# Minibinder design against orange carotenoid protein

Target, orange carotenoid protein: MTFTNYSNFNSTLRLTKAVPPTVAAFKRLDANDQLGVLWAIYQHMDQEGWIAIATLGTARLKLAQGLLHQIKLMSCSEQLQAMCDLLNKANTPITRAYGLFKNNKLVFWHQLAVLICSGEVVPVPADYQLSPAATEVFNQVMLFDFGRKVQFLRRVVADMGIDPMAI

Starting binder: SVNMKKIYKLFIKFVKKVAKNEEEAEELSDAFNEFQDDLLEAESKKEAMKALKKFKKRLLKVVPDKKKEIEKLIKEVAKNL

Folding the sequences together gives this model.
Amino acid sequence: MTFTNYSNFNSTLRLTKAVPPTVAAFKRLDANDQLGVLWAIYQHMDQEGWIAIATLGTARLKLAQGLLHQIKLMSCSEQLQAMCDLLNKANTPITRAYGLFKNNKLVFWHQLAVLICSGEVVPVPADYQLSPAATEVFNQVMLFDFGRKVQFLRRVVADMGIDPMAI
Amino acid sequence: SVNMKKIYKLFIKFVKKVAKNEEEAEELSDAFNEFQDDLLEAESKKEAMKALKKFKKRLLKVVPDKKKEIEKLIKEVAKNL
Repeated sequence: MTFTNYSNFNSTLRLTKAVPPTVAAFKRLDANDQLGVLWAIYQHMDQEGWIAIATLGTARLKLAQGLLHQIKLMSCSEQLQAMCDLLNKANTPITRAYGLFKNNKLVFWHQLAVLICSGEVVPVPADYQLSPAATEVFNQVMLFDFGRKVQFLRRVVADMGIDPMAI
Repeated sequence: SVNMKKIYKLFIKFVKKVAKNEEEAEELSDAFNEFQDDLLEAESKKEAMKALKKFKKRLLKVVPDKKKEIEKLIKEVAKNL
């Protein structure tokens, strides 16, 4: 089939880059930049559809709520370390618990962002500046249509934590 | 043009109606995530319709007793491809 058919199918939301290269670029960022990018994406997307994403993950919500409760009770430094441990794939009880989620990984991060907004979890510092590489990742995600933004988020959160059945 | 927000909302409504428990809801969501990936990688309408057919088949495996509801979903999703 020709390039023309593909262009007509996607004409209104034509993307400049595919999702997999942007996921790879995200994974090369350090943990602080990864958190900063996720936070920036959340702030941009909140009004567009996060509730719909959260509804998809309501199965097994009890596991996500339990882990979120544990994180709420931590000190600010422990909360930040727990988030970094997820991104760095450290082997901790928290990262193993996260690894048991399937469709609840994105719900977990969404609910964590809600707790950041309420002040129950440590916020990203207001003056935190993304590196140039992190800024490029964020800008590429903002060029994606809704479906590709969700695909990006699903892929990056799926690779976080550790699979306790593989240890 | 593909209206992914509408497709997503149609799917959520379907899952809430047909899933008997959390495990079925998760399996249906796995099928939808694969469909999303296939659809976003599609280079033609033929490939998008093939992805939709594969999606229907997976839904039938999870909830074979909900064939009518599955067919209604697939028709509505097809309108948004």

Every structure and binding outcome described here was predicted computationally, and none was measured.

## Binder helix 2 and target Asn103

The first variant carried N33K. In the starting binder, Asn33 on helix 2 hydrogen-bonded to target Asn103 and rested against target Arg154. The predicted interaction with the target suffered. Lys33 kept both contacts, so the cost may have come from placing a positive charge beside the arginine.

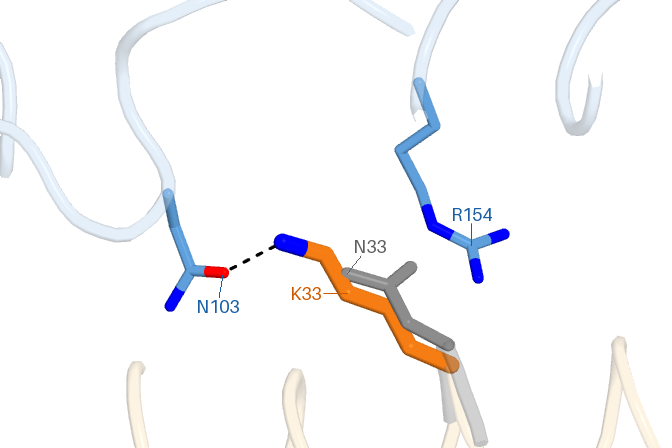
N33K beside target Asn103 and Arg154, with the old side chain in gray, the new one in orange and target residues in blue. Throughout, dashed lines are the polar contacts of just the one model drawn; some don't hold up in repeat predictions, and the text doesn't count them.

D30K and L40N were tried together on helix 2. Binder Asp30 had hydrogen-bonded to target Asn103, while Leu40 lay against target Gly147, Arg148 and Gln151. Compared with the starting design, the pair produced far looser predicted binding. The binder could not be placed reliably; either the charge reversal or the loss of a nonpolar side chain could have been responsible.

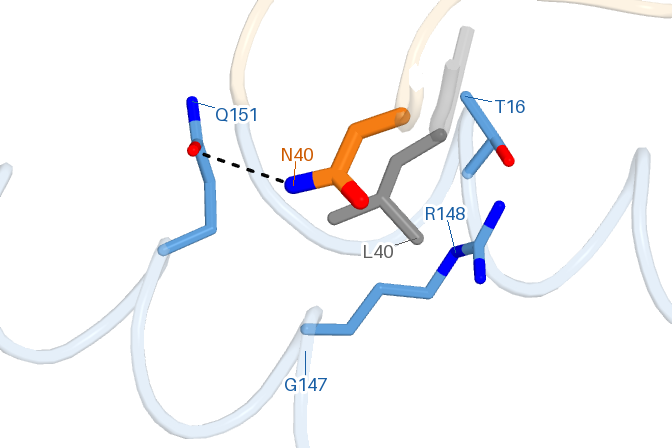
L40N with target Thr16, Gly147, Arg148 and Gln151.

## Binder helix 1 and target residues 46 to 58

The next variant combined K5I, E23K, D37E and L39K. Binder Lys5 had formed a salt bridge with target Glu48, and Asp37 had bonded to target Gln151, Arg154 and Arg155. Binder Glu23 only grazed target Arg60, and Leu39 had no lasting contact. The set was predicted to be strongly unfavorable for binding. The binder shifted, the bridges to Glu48 and Arg154 disappeared, and binder Tyr8 and Phe32 left target Leu56. Lost charge pairing was a plausible cause.

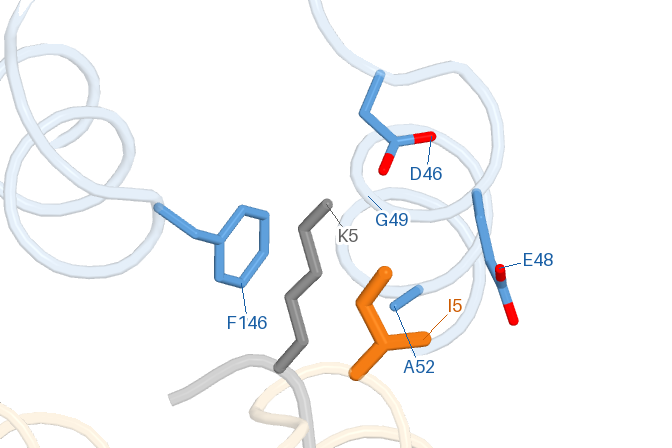
K5I with target Glu48, Gly49 and Phe146.

Y8F, E22P, E26K and L39Q came as a group. Binder Tyr8 had touched target Ala52 and Leu56, Glu22 had touched target Ala59, and Glu26 had formed a salt bridge with target Arg60. Relative to the starting design, the group greatly weakened the modelled association. No dependable arrangement emerged, although repulsion between binder Lys26 and target Arg60 was a reasonable suspect.

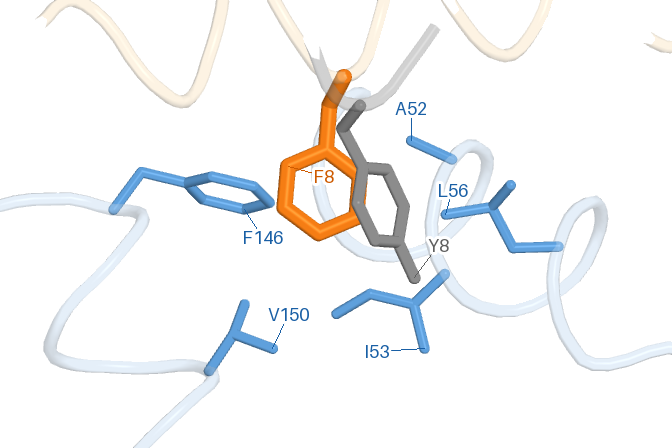
Y8F with target Ala52, Leu56, Phe146 and Val150.

Another variant carried V2I, K5R, K16Y and E41N. Binder Lys5 had contacted target Glu48 and Phe146, Lys16 had brushed target Thr55, and the other two had no steady partners. The computed interaction suffered. The binder moved, with Arg5 bridging to target Asp46 and Tyr16 meeting target Thr58. The larger side chains may have encouraged a poorer fit, but the contacts did not settle this.

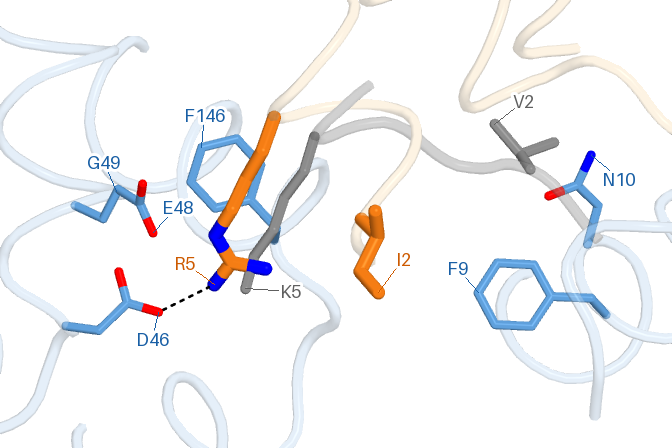
K5R and V2I with target Phe9, Asp46, Glu48 and Phe146.

## Target Arg60 and the helix around Arg154

E23D shortened the helix 2 glutamate that had only grazed target Arg60. Compared with the starting design, it produced tighter predicted binding, and this variant became the current lead. Binder Asp23 formed a salt bridge with Arg60, and a second appeared between binder Glu41 and target Arg155. Since the charge was unchanged, the shorter side chain probably positioned its carboxylate better.

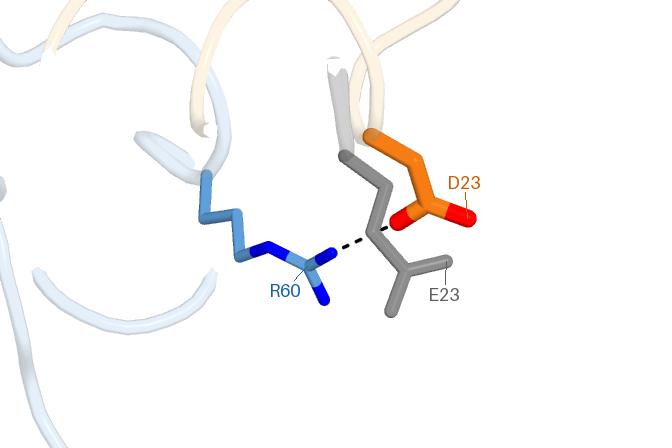
E23D with target Arg60.

A25D, E26D, F32L and Q36Y were then made along helix 2. Binder Ala25 had skimmed target Ala59, Glu26 had paired with target Arg60, and Phe32 had leaned on target Leu56. Binder Gln36 had hydrogen-bonded to target Arg154 and the Gly147 backbone. The combination was unfavorable for predicted binding. Asp26 kept its salt bridge, but Leu32 lost steady contact and Tyr36 made neither hydrogen bond. Those losses, and that of the binder's Glu41 bridge, probably outweighed new contacts around the target loop.

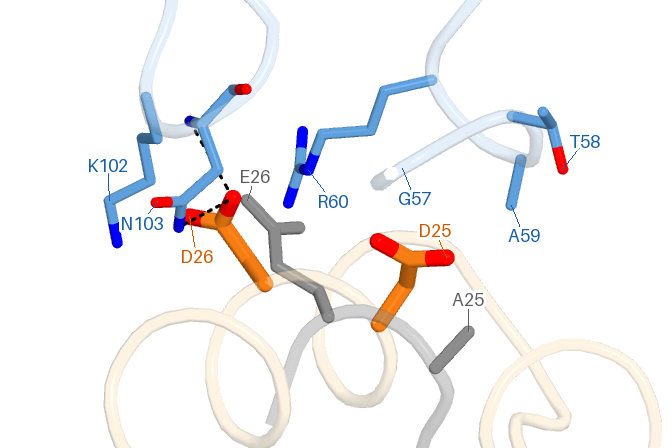
E26D and A25D with target Ala59, Arg60, Lys102 and Asn103.

Q36D and L40K replaced that same glutamine and the binder leucine lying against target Gly147, Arg148 and Gln151. Relative to the current lead, they sharply weakened the predicted association, leaving the binder's position uncertain. Aspartate cannot donate a hydrogen bond as glutamine does, and lysine may have been repelled by Arg148; either could have contributed.

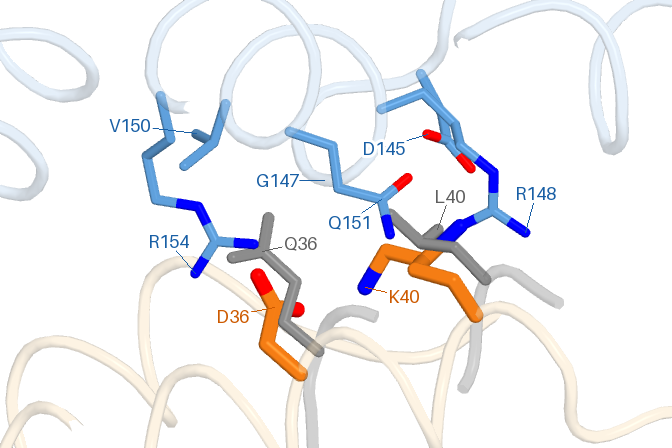
L40K and Q36D with target Gly147, Arg148, Gln151 and Arg154.

E22D shortened a binder side chain that had rested on target Ala59. The modelled interaction was essentially unaffected, and the substitution was not kept. Asp22 touched target Arg60 instead, and the distant bridge from binder Glu41 was lost. The position appeared to tolerate either acid.

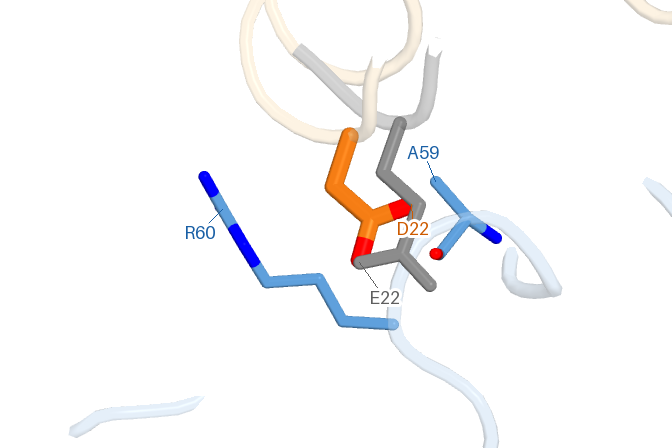
E22D with target Ala59 and Arg60.

D37E lengthened the binder acid that had hydrogen-bonded to target Gln151 and formed a salt bridge with target Arg154. Compared with the current lead, it produced looser computed binding. Glu37 held Gln151 but switched to target Arg155, and binder Gln36 lost both its hydrogen bonds. The extra methylene seemed to disrupt the polar network around Arg154.

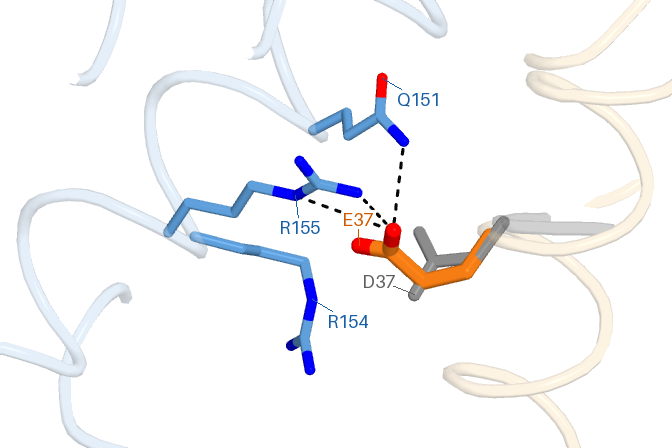
D37E with target Gln151, Arg154 and Arg155.

## Target Leu56, Val150 and the surrounding rim

Y8F, I12A, N33F and Q36N spanned both contacting helices. Binder Tyr8 had touched target Ala52, Leu56, Phe146 and Val150, and Ile12 had touched target Thr55. Binder Asn33 had hydrogen-bonded to target Asn103, and Gln36 to target Gly147 and Arg154. The set was predicted to be favorable for binding, and all four substitutions entered the current lead.

Phe33 reached target Leu56 and Val150 while still touching Asn103 and Arg154. Phe8 retained most of the tyrosine's contacts, Ala12 stayed on Thr55, and Asn36 kept the Gly147 bond. Added nonpolar burial may have outweighed the salt bridges lost by binder Asp30, Asp37 and Glu41, although no single substitution could be credited.

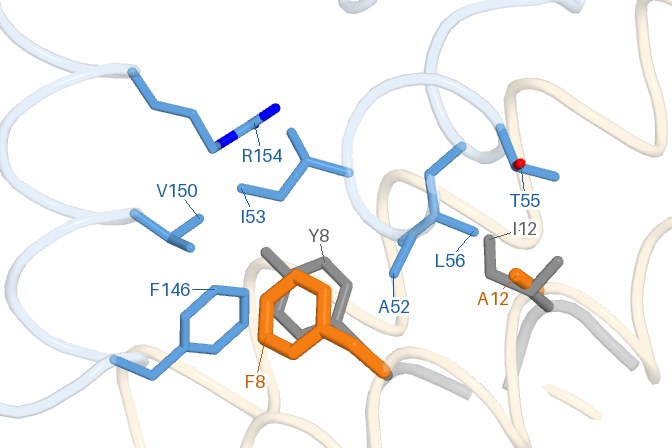
Y8F and I12A with target Thr55, Leu56, Phe146 and Val150.

The following variant carried F8Y, K9I, E22D and S29A. Binder Phe8 had occupied the nonpolar patch, Lys9 had paired with target Glu48, Glu22 had touched target Ala59, and Ser29 had hydrogen-bonded to the target Leu56 backbone. Together they did not appreciably alter the predicted association and were not retained. Tyr8 matched the phenylalanine's contacts. A new hydrogen bond from Asp22 to the target Arg60 backbone may have offset the polar links lost at binder positions 9 and 29.

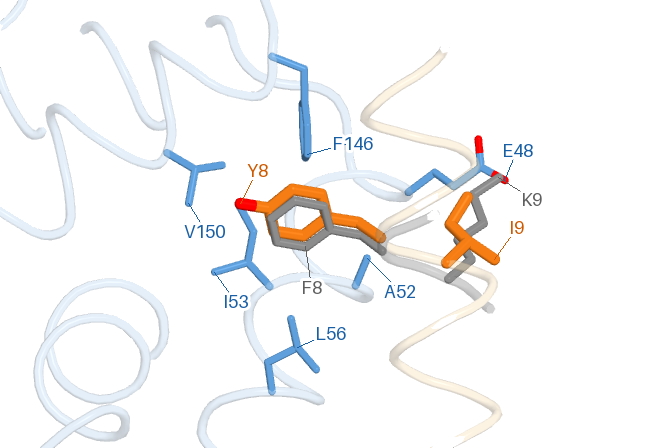
F8Y and K9I with target Glu48, Leu56, Phe146 and Val150.

A25K and L40I lay toward opposite ends of helix 2. Binder Ala25 had scarcely reached target Ala59, while Leu40 sat against target Gly147, Arg148 and Gln151. The predicted interaction benefited, and both were carried forward. Lys25 settled against Ala59, Ile40 stayed on Arg148 and Gln151, and binder Glu22 gained a hydrogen bond to the target Arg60 backbone. A closer fit along the target loop could explain the gain, but the two substitutions were not tested separately.

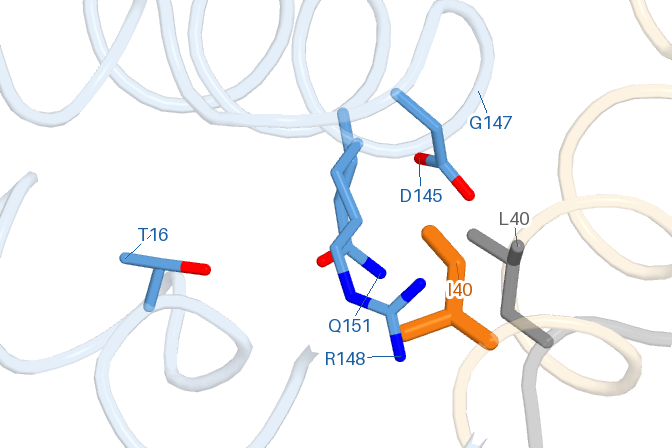
L40I with target Gly147, Arg148 and Gln151.

A12L and F33W enlarged two binder side chains. Ala12 had touched target Thr55, and Phe33 had contacted target Leu56, Asn103, Val150 and Arg154. Compared with the current lead, they produced looser modelled binding. The binder shifted and Trp33 lost Asn103. Binder Phe8 traded Val150 for target Ile51 and Ala52, and the newly gained loop contacts of binder Glu22 and Lys25 disappeared. The added bulk probably pushed the helices out of place.

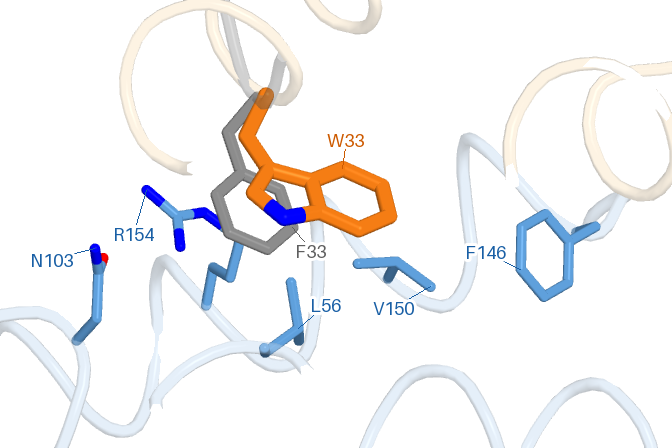
F33W with target Leu56, Asn103, Val150 and Arg154.

## The two ends of binder helix 2

D37E was tried again, with A42R and S44G in the following loop and A48H in helix 3. Binder Asp37 by then bonded only to target Gln151, and the other three had no steady target contact. The set was roughly neutral for predicted binding and was not kept. Glu37 held Gln151 and bridged to target Arg155, while the others stayed off the interface. Glutamate may have been tolerated because the Arg154 bonds it had disrupted earlier were already absent.

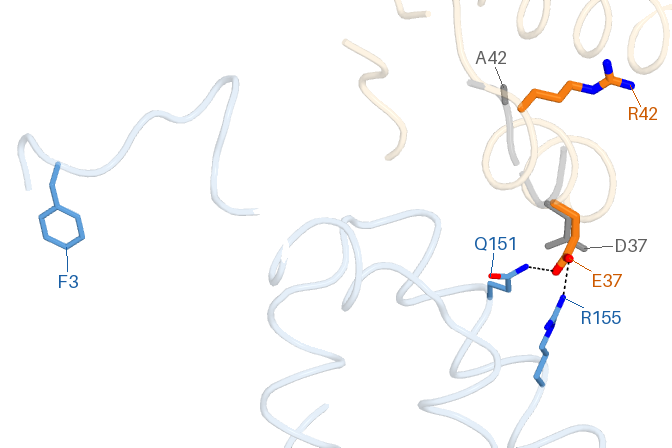
D37E and A42R with target Phe3, Gln151 and Arg155.

E22Q and F32L altered binder residues that had contacted target Arg60 and Leu56, respectively. Relative to the current lead, they left the computed association about the same and were not adopted. Gln22 preserved the hydrogen bond to the Arg60 backbone, and Leu32 reached Leu56. In this setting, neither the charge nor the aromatic ring seemed essential.

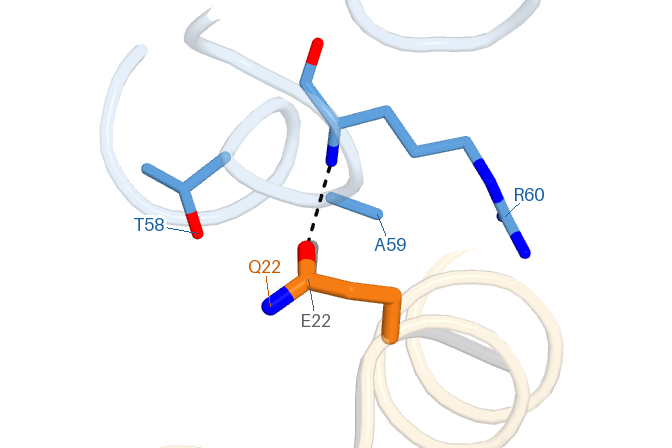
E22Q with target Thr58, Ala59 and Arg60.

## The whole interface

The best design carried Y8F, I12A, E23D, A25K, N33F, Q36N and L40I. It was predicted to bind far better than the starting design, and its interface was modelled with confidence.

Final binder: SVNMKKIFKLFAKFVKKVAKNEDEKEELSDAFFEFNDDLIEAESKKEAMKALKKFKKRLLKVVPDKKKEIEKLIKEVAKNL

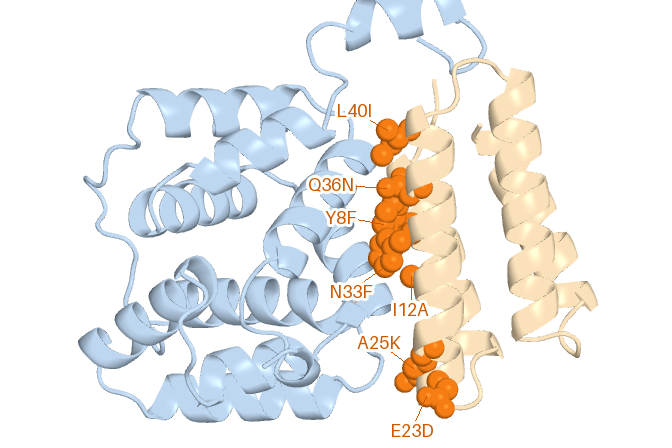
The final complex, with the target in pale blue, the binder in pale orange and side chains that differ from the start as orange spheres.

The predictions favored a nonpolar center, with binder Phe8 and Phe33 on target Leu56 and Val150, flanked by binder Phe11 and Phe32 and a small Ala12. Tyrosine at binder position 8 and leucine at 32 were tolerated in the later designs. At one end of helix 2, the preferred arrangement paired binder Asp23 and Glu26 with target Arg60 and laid binder Lys25 against target Ala59. Aspartate at 23 was the only gain traced to a single substitution, while position 22 accepted Glu, Asp or Gln. At the other end, the predictions favored an amide at binder position 36 for the target Gly147 backbone, an acid at 37 for target Gln151, and a branched nonpolar residue at 40.

The predictions disfavored lysine at binder position 33. On the less direct evidence of combined substitutions, they also argued against lysine at 23, 26 or 30, aspartate or tyrosine at 36, polar or charged residues at 40, and enlarging Ala12 and Phe33 together.